Mutations in an antibody Fv directed at a helix-turn-helix protein

The Fv covered a patch of the target made up of a lysine- and arginine-bearing helix, the glycine- and serine-rich loop that follows it, and the N-terminal segment. The target was a helix-turn-helix domain-containing protein from the Rhizobium/Agrobacterium group. All structures and binding outcomes described here came from computation, and none was measured.

Target sequence: MSTCIPVPMLPAEIITIKEAAYRAHVAEKKIRQWVREDGIGRQSGPGSSIQVSAVALEMKVCGATAALELLRQNQRESEDVRFYIDRVGASL

Starting Fv: VH: QVQLVQSGAEVKKPGSSVKVSCKASGGSLSHFFISWVRQAPGQGLEWMGGIITLYGTTNYAQKFQGRVTITADESTSTAYMELSSLRSEDTAVYYCARAAWASTLNFMEVWGKGTTVTVSS VL: QSVLTQPPSVSAAPGQKVTISCSGSSSNIGGDDVSWYQQLPGTAPKLLIYDDDDRASGIPDRFSGSKSGTSATLGITGLQTGDEADYYCGTNDYSLDSGWVFGGGTKLTVL

A model of the two together, with the target as the first chain:
Amino acid sequence: MSTCIPVPMLPAEIITIKEAAYRAHVAEKKIRQWVREDGIGRQSGPGSSIQVSAVALEMKVCGATAALELLRQNQRESEDVRFYIDRVGASL
Amino acid sequence: QVQLVQSGAEVKKPGSSVKVSCKASGGSLSHFFISWVRQAPGQGLEWMGGIITLYGTTNYAQKFQGRVTITADESTSTAYMELSSLRSEDTAVYYCARAAWASTLNFMEVWGKGTTVTVSS
Amino acid sequence: QSVLTQPPSVSAAPGQKVTISCSGSSSNIGGDDVSWYQQLPGTAPKLLIYDDDDRASGIPDRFSGSKSGTSATLGITGLQTGDEADYYCGTNDYSLDSGWVFGGGTKLTVL
């Protein structure tokens, strides 16, 4: 098992587990696994609902591991991260 | 391999408080969910509450709300649980546990050995 | 009374198989992953199973977990006398006053 720090996320980027599963065409259990292992989401308190980053979800689905790490480091102005931020915003 | 080292056994009078410590050795508490779980003699496990150090948030089981305070000191990698207004029913072994993942509480992977607290008059 | 219901005890002979049930609701087992813990006499609990059916490091494959709907099951095959312990299920509960919950525990006796 590995330790993973959740990506930072803006309020507008937050989606539910159900919405994330719908967008990614996977089961909710898979989204929970990605939250734990890839840090695409977080719990805001013990036992609270999981908040998922729509930006990180898109990066994960696309296999953009380098962009995901840049997002984790809060490098939101990098071209790789900006690409996914804009992509998620255009599809809303 | 992280180990959780807990403070020693305590004997307390009714109405007093106890503060139990839980120090990470060989690892960190930073960014993890830290839970406190107690077990009265002959009884099952009872979750008391926890803290997410990443967001500085706590959540307490309703039964202990108002009596329990959970804190963490990142500089010493130590979590604390303080239980006030002690009663004889609070006699138990108190465990700390760390979740496996920094982002969520989904299971308790690492456990301390427990701290026995005896409340007697 | 625990929100997660386990039988108080189960027993079987060495070499046999036993299952331990954990019944909950849509706000806990039905909505999040289940973990299982073994507590040998006089010791701290130890993680056996996480994410419903994944074995923790060092746990032999004769321990297994499964979940259907709002019920989870721990299976133990090839029972050994060293398996005599208390077994607990646990998960998050998202109802009012959300938090972690444990089952009431099951004492396993190996006859």

Antibody residues are marked HC (heavy chain) or LC (light chain) and numbered sequentially along each chain; unmarked residues belong to the target. In the starting model, LC aspartates faced Lys29, Arg32 and Arg36 on the helix, while CDR-H3 lay between the N-terminal segment and the loop around Gln43 and Pro46. Each mutant was made from, and compared with, the best design so far.

LC Asp51Tyr, in CDR-L2, left computed binding about the same. The aspartate had formed a salt bridge with Arg36 and a hydrogen bond from its backbone to Lys29. Tyrosine kept that bond and lay against Arg36, so packing may have made up for the lost charge pair. The mutation was not kept.

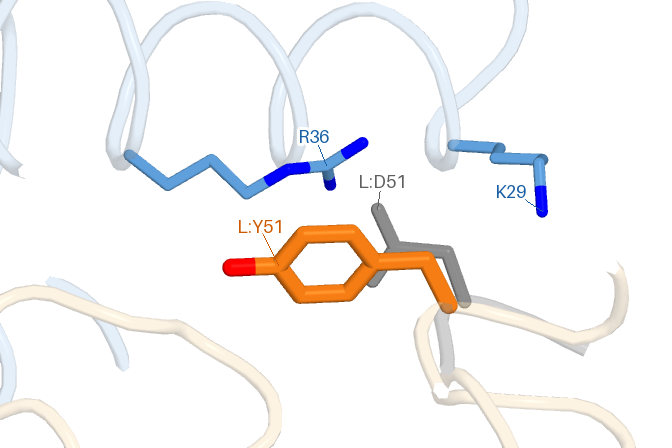
Close-up of LC Asp51Tyr with Lys29 and Arg36, showing the old side chain in gray, the new one in orange and target residues in blue. Only one of the repeated predictions is pictured each time, with dashes for its possible hydrogen bonds; some don't hold up in repeat predictions, and the text doesn't count them.

With LC Asp51Glu, computed binding fell sharply, and the starting design stayed in place. No reliable model of the complex emerged, so new contacts could not be assessed. Since the bulkier tyrosine had been tolerated, size alone was an unlikely cause; the longer side chain may have placed its charge poorly.

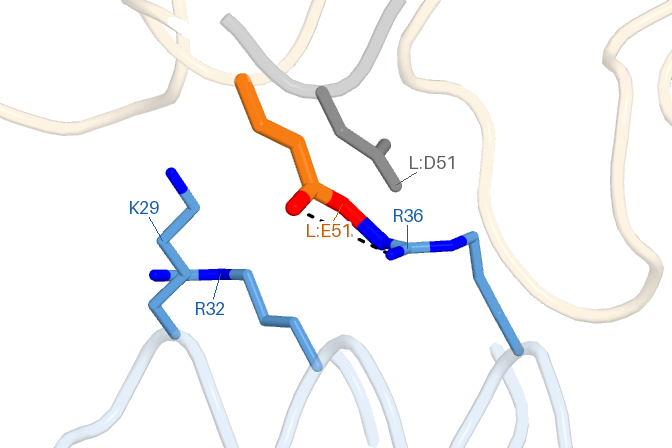
Close-up of LC Asp51Glu with target Lys29, Arg32 and Arg36.

HC Ala102Val, in CDR-H3, raised computed binding and was carried forward. Alanine had only grazed Thr3 and Cys4, whereas valine extended this light contact to Ile5 and Pro6. Its branched, nonpolar side chain probably fitted the N-terminal segment better, although contacts also shifted elsewhere, including a new hydrogen bond from LC Asn92 to the Gly47 backbone.

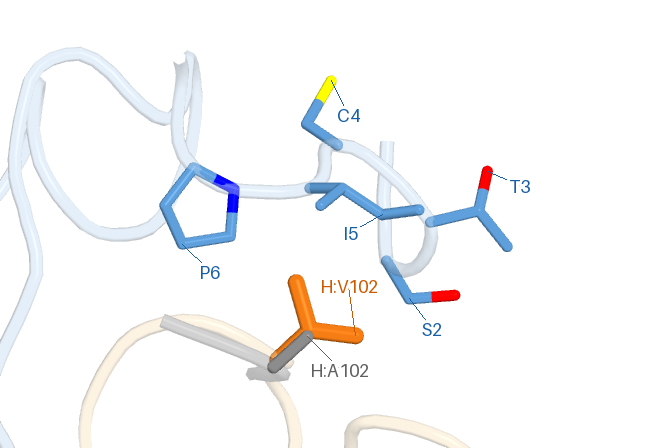
Close-up of HC Ala102Val with target Ser2 through Pro6.

Combining HC Tyr55His, LC Gly31Val and LC Tyr94Arg sent computed binding far down, and all three were discarded. Previously, HC Tyr55 in CDR-H2 had rested against Arg42, the LC Gly31 backbone in CDR-L1 had bonded to Arg32, and LC Tyr94 in CDR-L3 had hydrogen-bonded to Gln43 while covering Gly47 and Ser48. The mutant could not be placed on the target with confidence. An added arginine might suit this basic surface poorly, but no single mutation could be blamed.

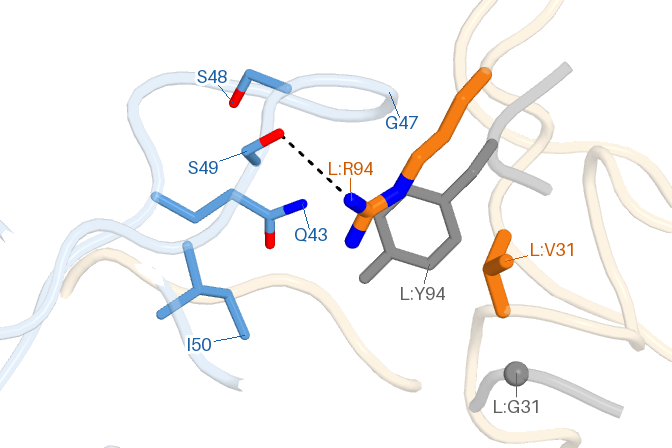
Close-up of LC Tyr94Arg and LC Gly31Val with target Gln43 and Gly47 through Ile50.

Computed binding went up with HC Ile52Ser, in CDR-H2, and this mutant became the best design so far. Isoleucine had pressed against Ser44, which serine scarcely reached, and LC Trp100 lost its contact with Pro46. These losses did not explain the gain, though a small polar residue may sit more easily beside this polar loop.

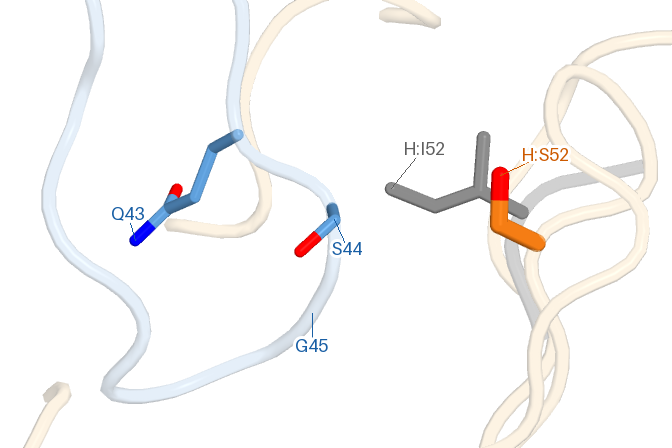
Close-up of HC Ile52Ser with target Gln43, Ser44 and Gly45.

LC Asp32Ser, in CDR-L1, made little difference to computed binding and was not retained. A salt bridge with Arg32 gave way to a marginal contact, and LC Asn92 replaced LC Tyr94 as a hydrogen-bond partner of Gln43. The bridge appeared dispensable, perhaps because neighboring LC Asp33 could also pair with Arg32.

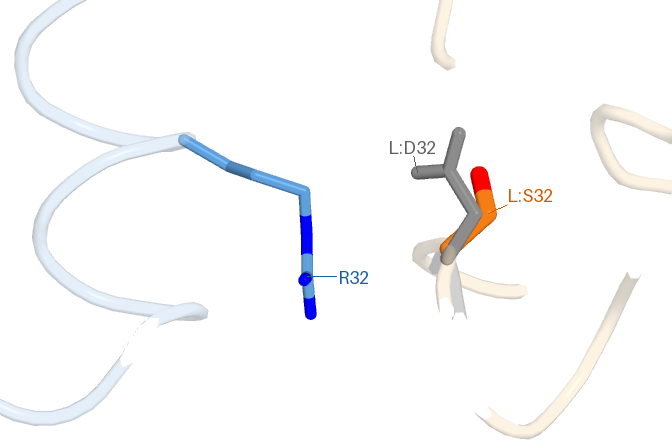
Close-up of LC Asp32Ser with target Arg32.

HC Trp101Tyr, in CDR-H3, increased computed binding and joined the design. Tryptophan had lain against Arg36; tyrosine held that contact and also reached Ser2. The smaller ring may have fitted better between the helix and the N-terminal segment while still offering the arginine a flat face.

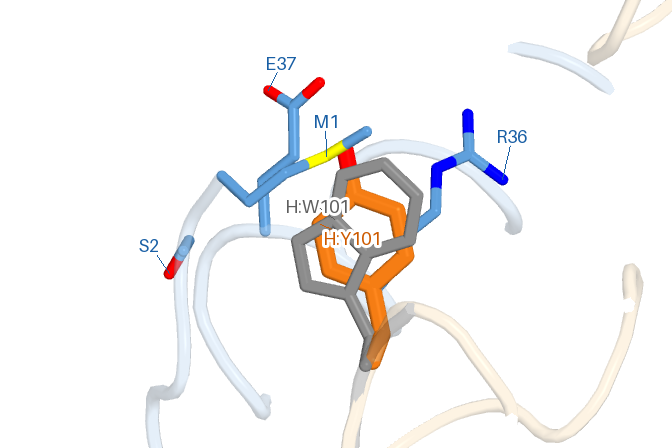
Close-up of HC Trp101Tyr with target Met1, Ser2, Arg36 and Glu37.

Together, HC Tyr101Leu, HC Leu105Ile and LC Asp33Tyr caused a large drop in computed binding and were set aside. HC Leu101 lost the contacts with Ser2 and Arg36 and only brushed Thr3. HC Ile105, also in CDR-H3, kept Gly45 and Pro46 and added Gln43. In CDR-L1, LC Tyr33 traded salt bridges with Lys29, Arg32 and Arg36 for packing against the first two and a hydrogen bond to the Lys29 backbone. The backbone bond between HC Ser103 and Gln43 also disappeared. Losing the ring or the acid could plausibly have been costly, but their effects were not separated.

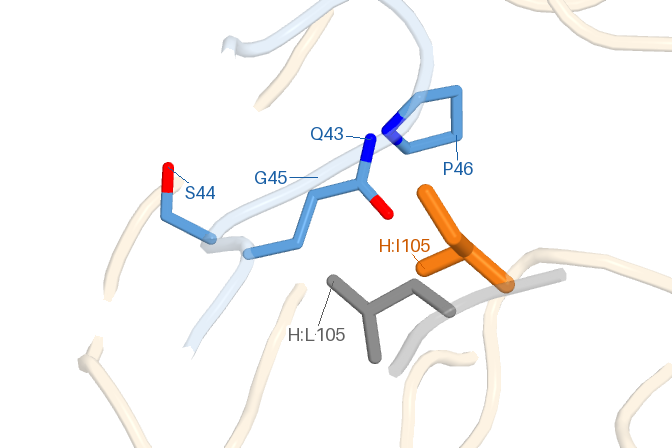
Close-up of HC Leu105Ile with target Gln43 through Pro46.

Computed binding held level with LC Ser98Pro, in CDR-L3, and the best design so far was unchanged. Serine had made no lasting contact, whereas proline settled against Gly47. Any benefit may have been offset by the loss of contacts from HC Thr104 to Arg36 and from HC Leu105 to Gly45.

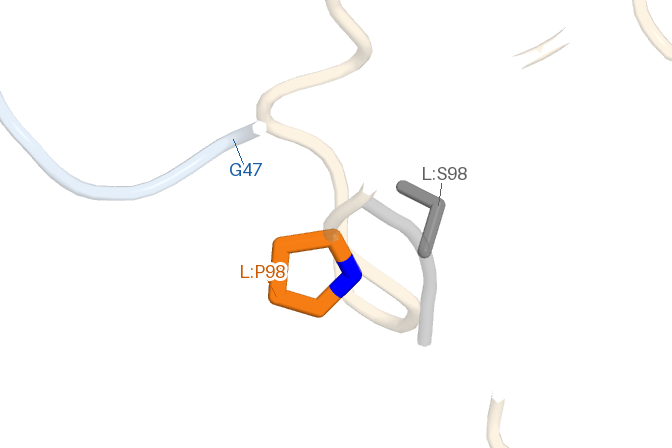
Close-up of LC Ser98Pro with target Gly47.

LC Gly31Ala had no clear effect on computed binding and was not adopted. The hydrogen bond to Arg32 persisted, consistent with its being made by the backbone. The methyl group added no contact, and HC Thr104 drew away from Arg36.

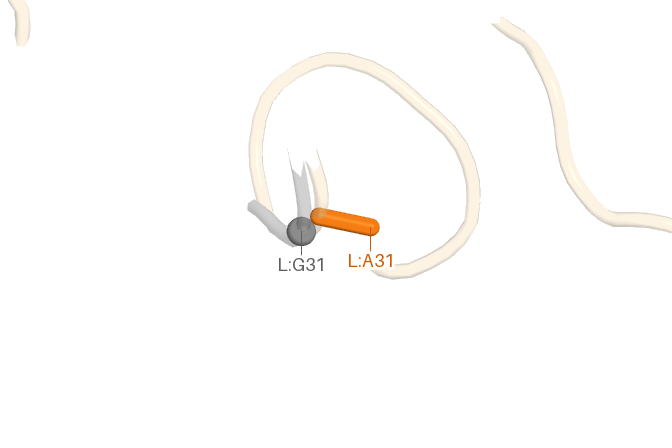
Close-up of LC Gly31Ala, with no target residue near enough to be drawn.

For LC Asp32Asn, LC Asp52Ile and LC Gly99Met together, computed binding was essentially unchanged, and none was kept. The first removed a salt bridge with Arg32, and the second, in CDR-L2, removed one with Lys29; LC Asp33 also let go of Lys29. In CDR-L3, methionine turned a faint contact into packing against Pro46 and a backbone hydrogen bond with Gly47, and HC Val102 gained a backbone bond with Ser2. Gains on the loops may have balanced losses on the helix.

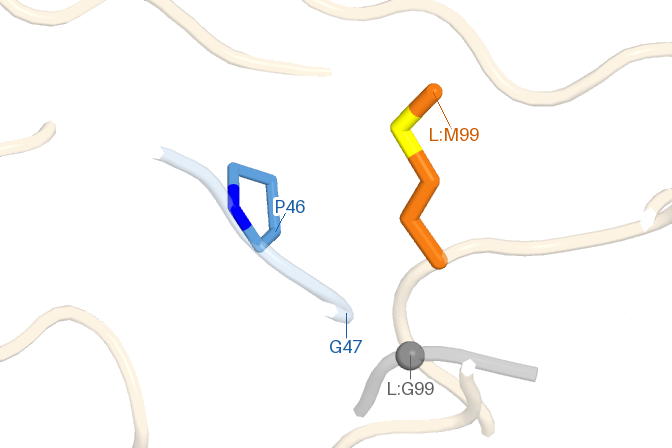
Close-up of LC Gly99Met with target Pro46 and Gly47.

HC Phe33Tyr, HC Ser103Thr and LC Ser98Pro jointly brought computed binding up, and all three were carried forward. In CDR-H1, HC Tyr33 stayed against Pro46 but lost Gly45. In CDR-H3, HC Thr103 kept the Pro6 contact and the hydrogen bonds to the Arg36 and Gln43 backbones, gave up one to Val35, and added packing against Arg36. LC Pro98 again met Gly47. Because that proline had been neutral alone, the gain probably involved one or both HC mutations.

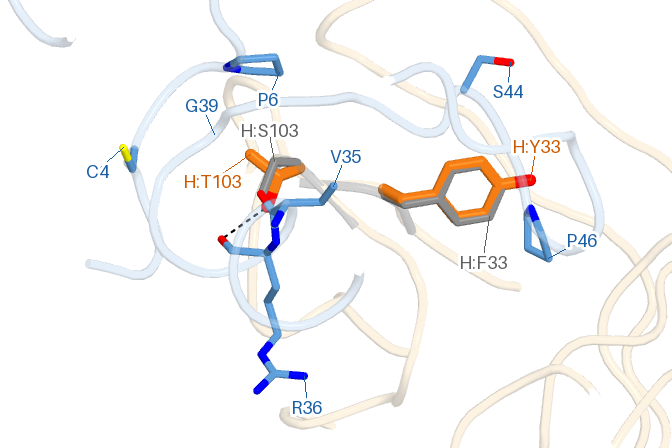
Close-up of HC Ser103Thr and HC Phe33Tyr with target Cys4, Pro6, Val35, Arg36, Gly39, Ser44 and Pro46.

HC Leu105Thr lowered computed binding and was dropped. Threonine still touched Gly45 and Pro46 and added a hydrogen bond to Gln43, while LC Pro98 lost Gly47. Leucine's larger nonpolar surface was apparently worth more than this bond and the salt bridges gained by LC Asp33 and LC Asp51.

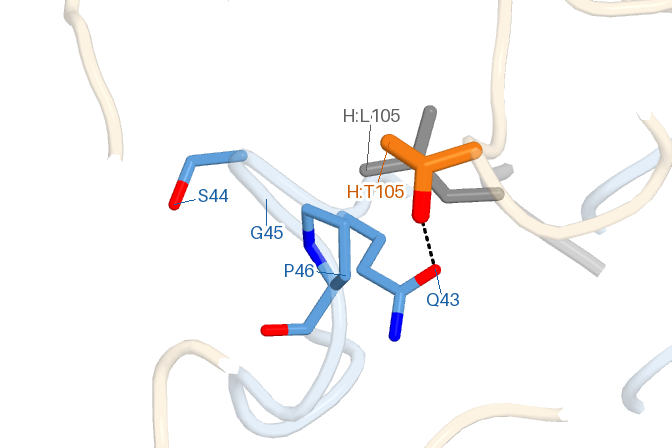
Close-up of HC Leu105Thr with target Gln43 through Pro46.

Computed binding went down with HC Thr57Ile, in CDR-H2, so threonine was retained. Both residues made only slight contact with Ser44, and LC Asp33 gained a salt bridge with Arg36, leaving the decline unexplained by contacts. A hydroxyl may simply suit this polar edge better.

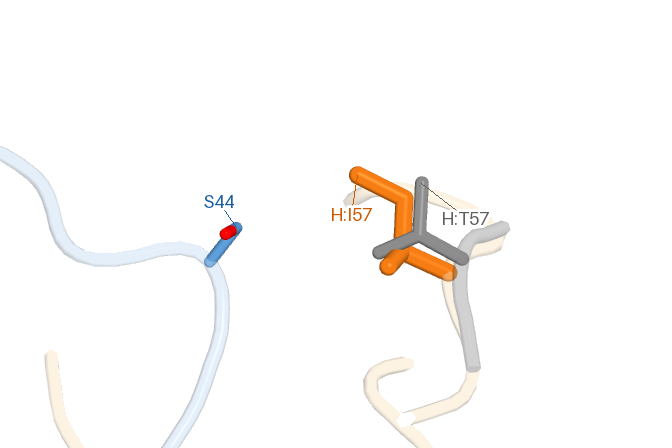
Close-up of HC Thr57Ile with target Ser44.

HC Asn106Glu, in CDR-H3, reduced computed binding steeply and was not kept. Asparagine had just skimmed Arg36, whereas glutamate formed salt bridges with Arg32 and Arg36 and touched Ile50. However, HC Thr103 lost its packing against Arg36, and Lys29 switched from LC Asp33 and LC Asp52 to LC Asp51 and LC Asp53. Another acid may have disturbed an already crowded charge network.

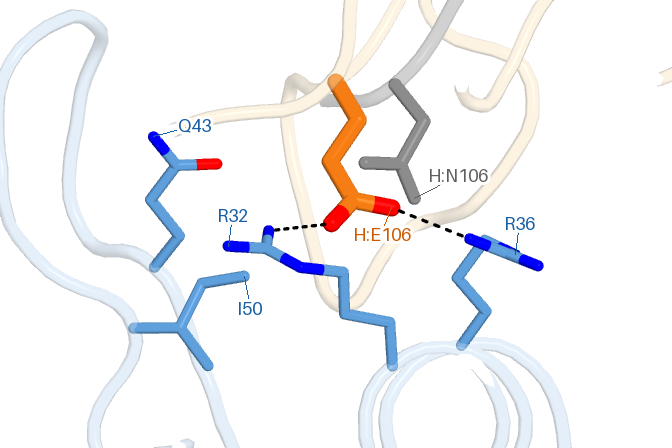
Close-up of HC Asn106Glu with target Arg32, Arg36, Gln43 and Ile50.

The best design overall carried HC Phe33Tyr, HC Ile52Ser, HC Trp101Tyr, HC Ala102Val, HC Ser103Thr and LC Ser98Pro. Its computed binding was far above that of the starting design, and its interface was predicted with moderate confidence.

Final Fv: VH: QVQLVQSGAEVKKPGSSVKVSCKASGGSLSHFYISWVRQAPGQGLEWMGGISTLYGTTNYAQKFQGRVTITADESTSTAYMELSSLRSEDTAVYYCARAAYVTTLNFMEVWGKGTTVTVSS VL: QSVLTQPPSVSAAPGQKVTISCSGSSSNIGGDDVSWYQQLPGTAPKLLIYDDDDRASGIPDRFSGSKSGTSATLGITGLQTGDEADYYCGTNDYSLDPGWVFGGGTKLTVL

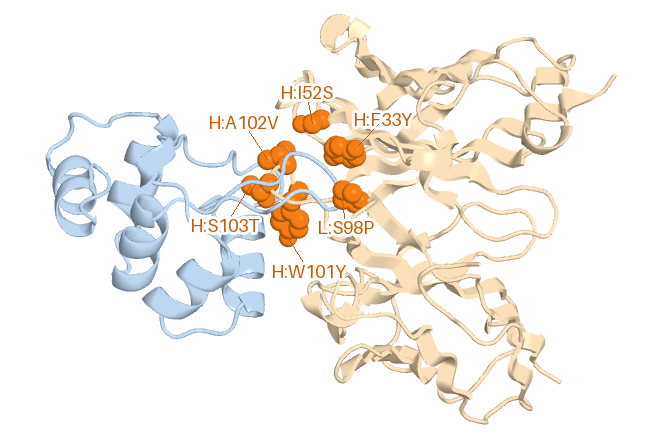
The whole final complex, with the target in pale blue, the Fv in pale orange and side chains that differ from the start as orange spheres.

The predictions favored a closely fitted CDR-H3: tyrosine at HC 101 against Ser2 and Arg36, valine at HC 102 along the N-terminal segment, a small hydroxyl residue at HC 103 with a backbone bond to Gln43, and leucine at HC 105 over Gly45 and Pro46. Around the target loop, they favored small polar residues at HC 52 and HC 57, and the best design retained aromatic rings at HC 33, HC 55 and LC 94. LC aspartates met the basic helix, although those at LC 32 and LC 51 could each be replaced by a neutral residue without clear cost. The predictions argued against glutamate at LC 51 or HC 106, threonine at HC 105 and isoleucine at HC 57, and suggested that fit mattered more on this surface than additional salt bridges.